Editing a minibinder against a bacterial inner membrane protein

The surface covered by the binder, on a bacterial inner membrane protein, consisted mostly of loops, with exposed methionines, a phenylalanine and a leucine set among polar and acidic groups. An 81-residue minibinder lay across it with two helices.

Target sequence, possibly a single domain: MSNDRYSMSFTTGSLFHRESVKLAALYLDLGDWNSVRDKVIAENLLQTRTLNTLKRVCREVVSRLRALTQGELEFLVEASHQEQAYLLWLAVCRRYRFIADFAVEVLRERYITLKSDLTHEDFDSFFNRKSEWHLELDEITPATRSKLRQVLFKILREADLLTANNMIHAAMPSPRLLDLIHQGSRRDVLYFPAFESDVKGMKR

Starting binder: DDDDDDDDLRELVAAALRDLRLLFVRSFELRKALRKLRQSGGDGDKAADLERFIASNFQQIVRAADRYRDYRRMLEESARQ

Folding the sequences together gives this model.
């Protein structure tokens, strides 16, 4: 039996918070991701120094935003900063199964068992465990593994799920965010370090 | 129809109560960690994190208690039908 092959293409970047909100707003106006890409590139809407960086960031942000439902995209552009960060974390987890599995098996699991921190060893142990079932991980060099960890922790900090001191920050998703997740894929609430009663609602 | 809703409500009541117990334990552990850090003359940034976590944990307790009360009320109203 083979699990889904992990995409590990998140080795550069961040949550891309400002960029993602801008591209989501543009998508809601234009209705088409190809039109969004064309406009971003033509006008350098992300204000990057090079065209190559502009194209790479735009491609990554679009790939993440395509994982959100229409309702989630609509909420993203109107939501508070923290709610936007949670939605973008959700998008990252949907885009990258490796990150989704880490969110559930490590981040949330440590939080609900009352562990206060998230360490480099927690990542390394998880990575080693997953490599037993995902042979593509064996091809990743130690330098690339370190970069993957660095980017994942940066994303967690930008999503307000980890402090600068690597302490797990409890997620407190709003009722509206939870409602949108429940309408789509209810199990995605598990990507957040939160107790069951904070994220579980009446089944529909 | 009604039985499924009652089962969901009972499960939510149980989850809220369980989480309340865990949140009280977490509050105690956070306060203990903060006291130990201050006694050792510890890192001001880490102390600020713990203070923020204590405050947010209180908010989580309030929310869980509110959910418990609301779900209990809904279950009691269903039983009167």

The binder's first helix covered target Tyr111, Leu114 and the stretch from Phe195 to Lys203. Its second ran along target Thr163 to Met172 and reached Ser197 and Asp198. All structures and binding effects were computed predictions, not measurements. Each candidate was made from the baseline, the best design so far, and compared with it.

The Phe53Leu candidate was predicted to bind better than the starting baseline. Phenylalanine had rested against target Thr163, Met167, Ile168 and His169, and leucine kept Met167 and His169. Binder Arg26 gained a hydrogen bond to the backbone of target Ile168, so the smaller side chain may have made room at this loop. The edit was carried forward.

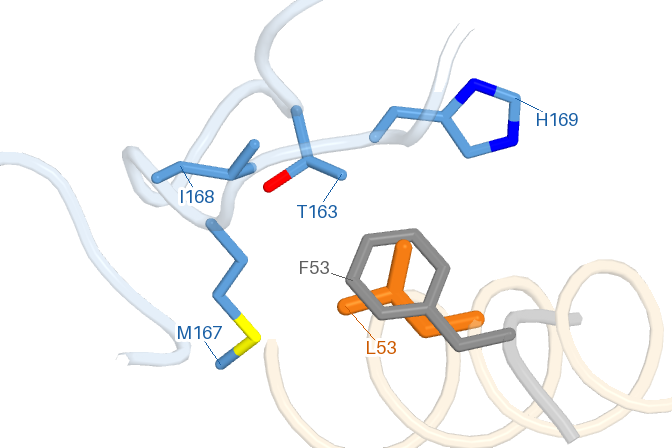
Phe53Leu beside target Thr163, Met167, Ile168 and His169, with the old side chain gray, the new one orange and target residues blue. Here and below, any dashes link polar atoms that lie close in one sampled model; a bond that most other predictions lack is treated as absent in the text.

Relative to the baseline, Leu23His was predicted to disfavor complex formation. Leucine had lain against target Phe195, whereas the more polar histidine found no steady partner in this model. Lost nonpolar contact was a plausible cause, and the baseline stood.

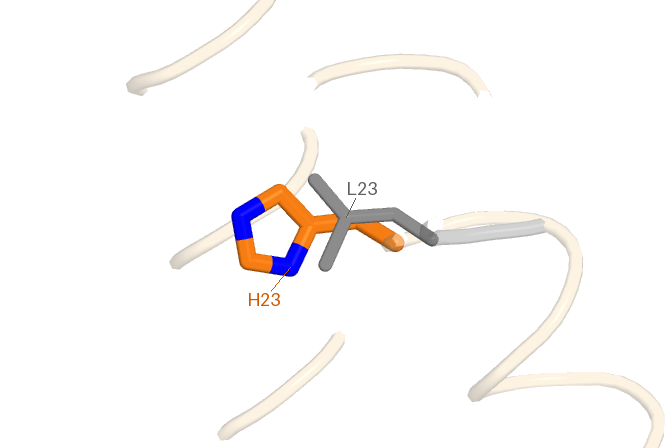
Leu23His, with the old binder laid onto the new pose and no target residue near enough to draw.

The expected effect of Leu50Tyr was neither stronger nor weaker binding. Both side chains touched target Met167, and the ring and hydroxyl found nothing further. Leucine stayed.

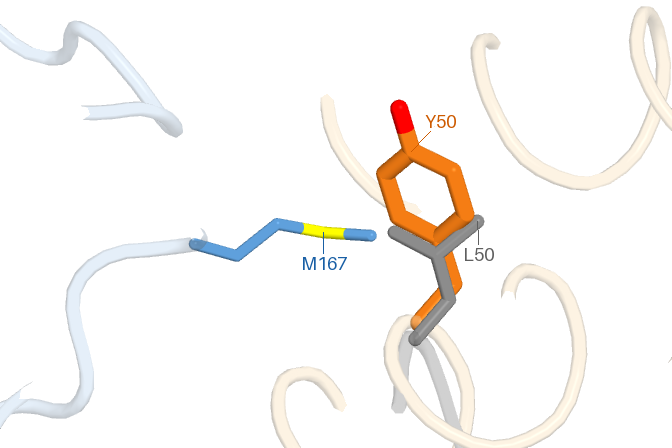
Leu50Tyr beside target Met167.

After Asp2Ser/Glu29Leu/Arg52Glu, predicted affinity improved. Binder Leu29 reached target Leu114, a nonpolar partner that glutamate had left unused. Binder Glu52 gained a hydrogen bond to target His169, although a salt bridge to target Asp160 gave way to neighboring like charges. Binder position 2 stayed off the interface. No edit could be credited alone, and all three entered the baseline.

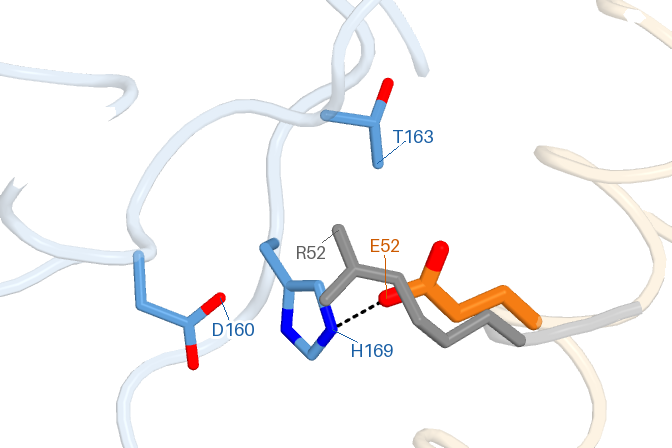
Arg52Glu near target Asp160, Thr163 and His169.

Leu12Asn/Arg18Tyr/Arg67Asn was weighed against this new baseline, and its modelled binding was worse. Binder Arg67 had hydrogen-bonded to target Ser197 and formed a salt bridge with Asp198, while the shorter, neutral asparagine hardly reached either. Binder Asn12 kept contact with target Met202 and added Lys200, and binder Tyr18 had no steady partner. Losing Arg67 seemed the likeliest cost, though it was not isolated.

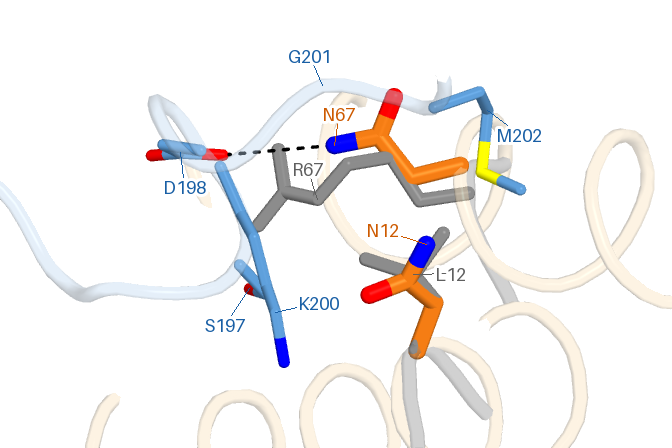
Arg67Asn and Leu12Asn near target Ser197, Asp198, Lys200 and Met202.

Leu37Val was predicted to leave complex formation unaffected. Neither side chain, on the first helix, made lasting contact with the target, and the edit was not kept.

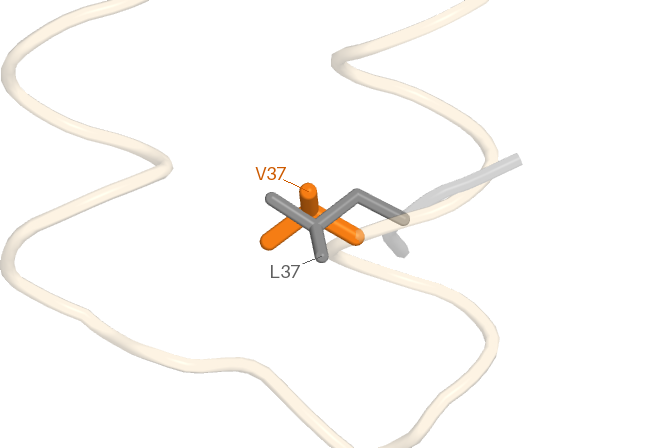
Leu37Val, with no target residue close enough to show.

The computed effect of Ala15Gly/Asp19Thr/Arg63Met was weaker binding. Binder Thr19 kept a hydrogen bond to the side chain of target Ser197 but lost the one to its backbone, and binder Gly15 only grazed that serine. Binder Met63 gave up arginine's salt bridge to target Asp198 and its hydrogen bond to the backbone of target Pro173. Any of these losses could have contributed.

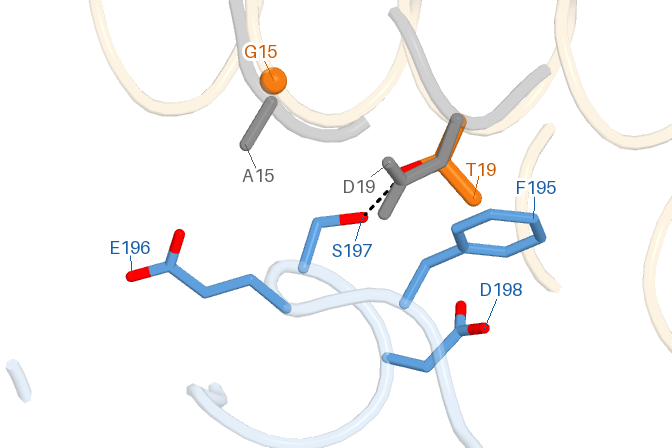
Asp19Thr and Ala15Gly beside target Phe195 to Asp198.

With Lys46Ala/Leu50Phe/Leu53Phe, predicted affinity was reduced. Both phenylalanines touched target Met167, but binder Ala46 and Asp49 had less contact with target Asn165. With the ring back at position 53, binder Arg26 lost its bond to the backbone of target Ile168. This mirrored the first candidate and suggested that the loop suited leucine better, though the other edits may have shared the cost.

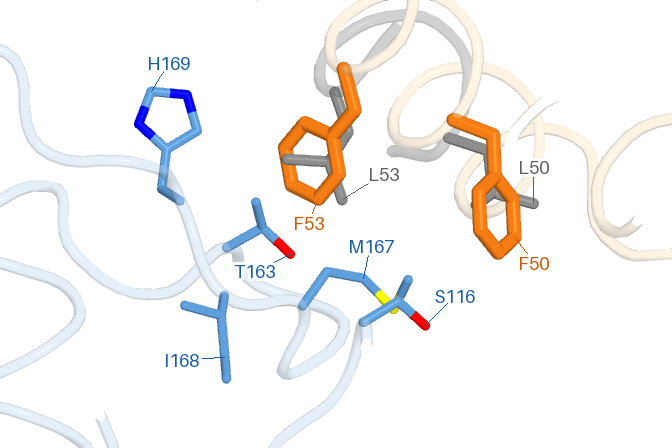
Leu53Phe and Leu50Phe near target Thr163, Met167, Ile168 and His169.

The Leu9Ile candidate was judged equivalent to the baseline in predicted binding. Isoleucine lost leucine's contact with target Met202, but binder Met74 picked up that residue, perhaps compensating. The baseline was retained.

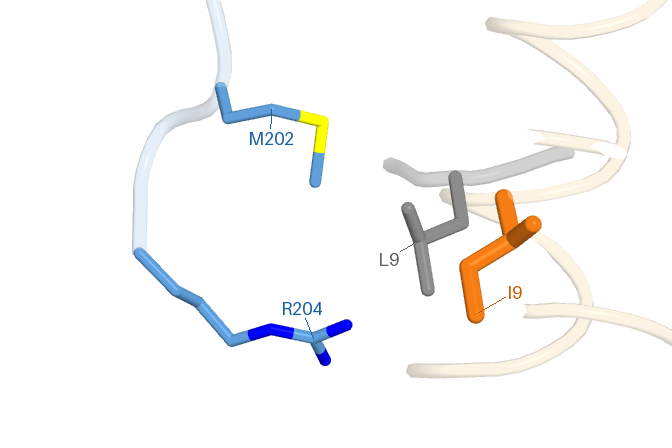
Leu9Ile near target Met202 and Arg204.

Against the baseline, Asp1Glu/Leu22Val/Arg67Ala seemed to disfavor the modelled complex. Binder Val22 still met target Phe195 and added Leu114, while binder position 1 stayed free. Alanine at binder position 67 could not replace arginine's polar bonds to target Ser197 and Asp198. Removing this arginine had again accompanied a setback, and again alongside other edits.

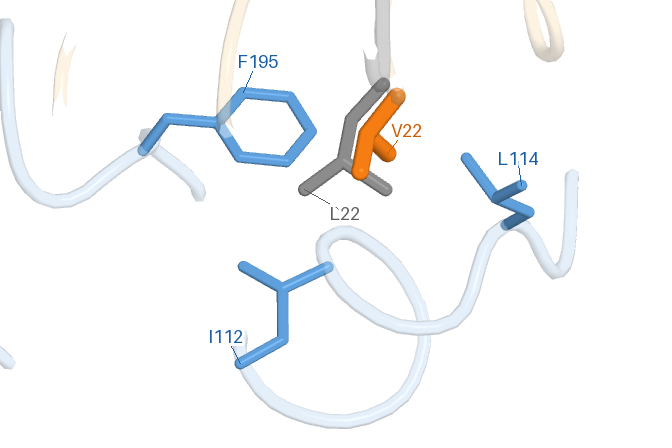
Leu22Val among target Ile112, Leu114 and Phe195.

Asp19Ser/Lys32Arg/Asp45Ser was expected to make binding neither stronger nor weaker. Binder Ser19 preserved hydrogen bonds to both the backbone and side chain of target Ser197, suggesting that a negative charge was not essential there. Binder Ser45 added a bond to target Asn165, and binder Arg32 found no partner. Binder Arg67 lost its salt bridge to target Asp198, so gains and losses may have cancelled. The edits were set aside.

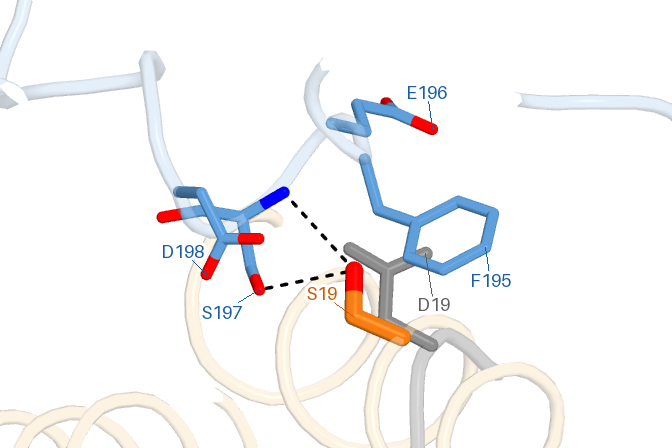
Asp19Ser beside target Phe195 to Asp198.

After Leu23His/Phe24His/Lys46Val, predicted affinity fell sharply. This time binder His23 touched target Phe195 and hydrogen-bonded to Asp198. Binder Val46 only brushed target Asn165, and binder Gln60 lost its hold on target Ala170 and Ala171. These changes hardly explained so large a drop. Binder Phe24 had no steady target contact, but it might have supported the binder's own fold.

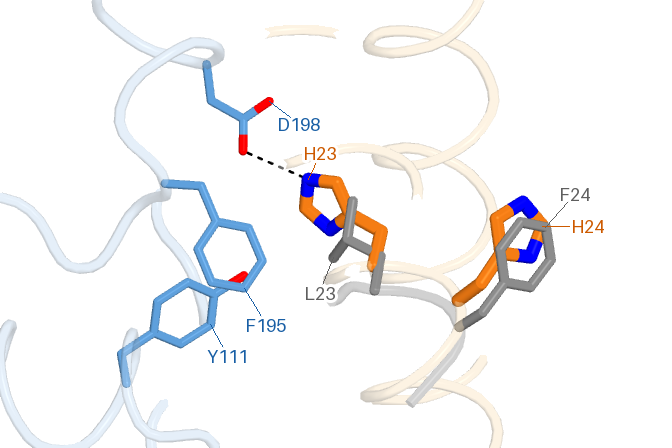
Leu23His and Phe24His with target Tyr111, Phe195 and Asp198.

Ala15Asp/Leu53Tyr/Tyr71Arg was compared with the baseline, and its computed binding was worse. The binder sat differently on the target. Its Tyr53 left the loop around target Met167 for Arg108, Ile112, Phe195 and Glu196, its Asp15 met target Trp133, and its Arg71 had no steady partner. A bulky, polar ring may have fitted the original site poorly, but the rearrangement obscured each edit's part.

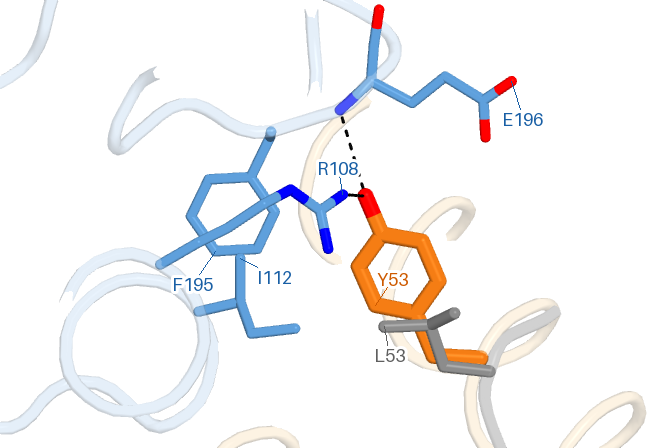
Leu53Tyr with target Arg108, Ile112, Phe195 and Glu196, the old binder laid onto the new pose.

Relative to the baseline, Asp8Glu/Leu23His/Asp45Ser was predicted to favor complex formation. Binder Glu8, one carbon longer than aspartate, stayed against target Met202 and hydrogen-bonded to the backbone of Lys203. Binder His23 touched target Phe195 and bonded to Asp198, and binder Ser45 added a bond to target Asn165. Because His23 had fared worse alone and Ser45 had appeared in a neutral candidate, the gain may have come from Glu8 or from the combination. All three joined the baseline.

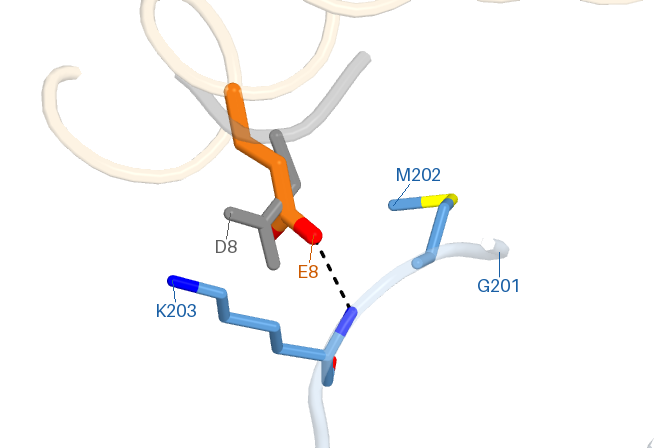
Asp8Glu beside target Gly201, Met202 and Lys203.

The expected effect of Asp19Arg was much weaker binding. Aspartate had lain against target Phe195 and accepted hydrogen bonds from the backbone of Glu196 and Ser197 and from the serine's hydroxyl. Arginine, long and a hydrogen-bond donor, lost these, and its new salt bridge to target Asp198 evidently did not compensate. As a lone edit, this tied the loss to binder position 19.

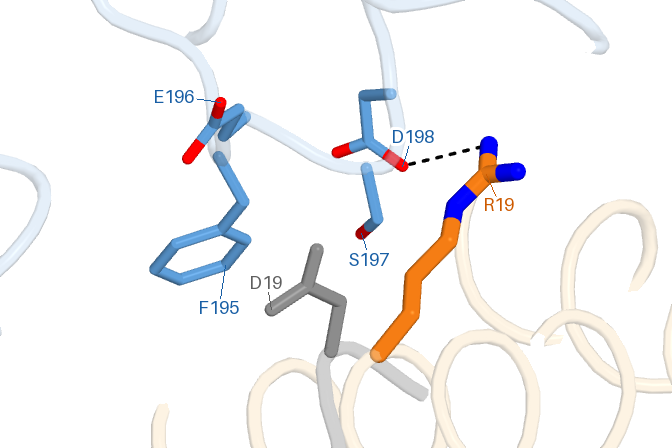
Asp19Arg beside target Phe195 to Asp198.

With Asp19Leu/Asp49His/Arg63Met, predicted affinity was greatly reduced. The binder could not be placed reliably, so its new contacts were unknown. The edits removed the aspartates that had bonded to target Glu196 and Ser197 and to target Thr163 and Asn165, as well as an arginine lying on target Met172. Both helices had plausibly lost a polar anchor.

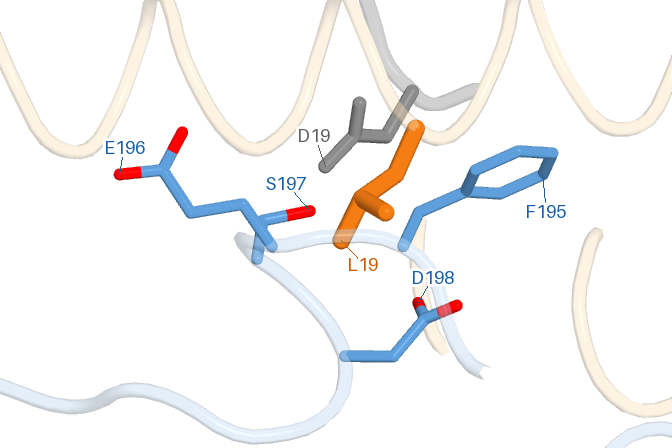
Asp19Leu laid onto the earlier design's pose, beside target Phe195 to Asp198.

The best design overall carried Asp2Ser/Asp8Glu/Leu23His/Glu29Leu/Asp45Ser/Arg52Glu/Phe53Leu. It was predicted to bind far better than the start, and its interface was modelled with confidence.

Final binder: DSDDDDDELRELVAAALRDLRLHFVRSFLLRKALRKLRQSGGDGSKAADLEELIASNFQQIVRAADRYRDYRRMLEESARQ

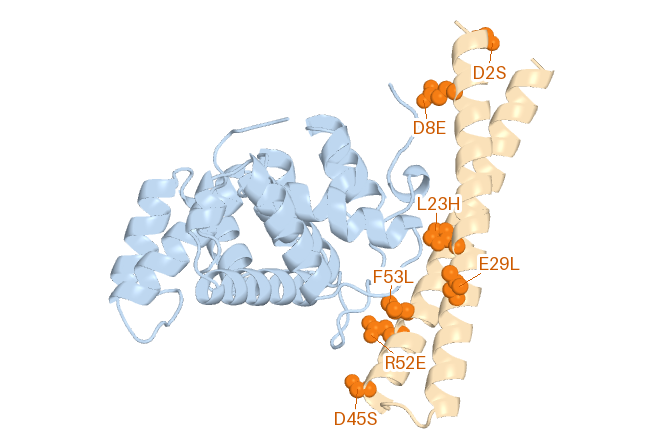
The final complex, with the target pale blue, the binder pale orange and side chains that differ from the start as orange spheres.

Against this target, the predictions favored polar anchors on both binder helices. Position 19 called for a short hydrogen-bond acceptor facing target Ser197: aspartate, with serine tolerated in one combination. On evidence from grouped edits, they also favored binder Arg67 by target Ser197 and Asp198, binder Arg63 on target Met172, and binder Lys46 and Asp49 by target Asn165.

Between those anchors, they favored moderately sized nonpolar side chains, most clearly binder Leu53 against target Met167 and His169. Binder Leu29 on target Leu114, and the hydrogen-bonding binder residues Glu8, His23, Ser45 and Glu52, were supported only in combination. The predictions argued against arginine at binder position 19 and histidine introduced alone at 23, and, less directly, against aromatic rings at 53, short side chains at 67 and removing both anchoring aspartates.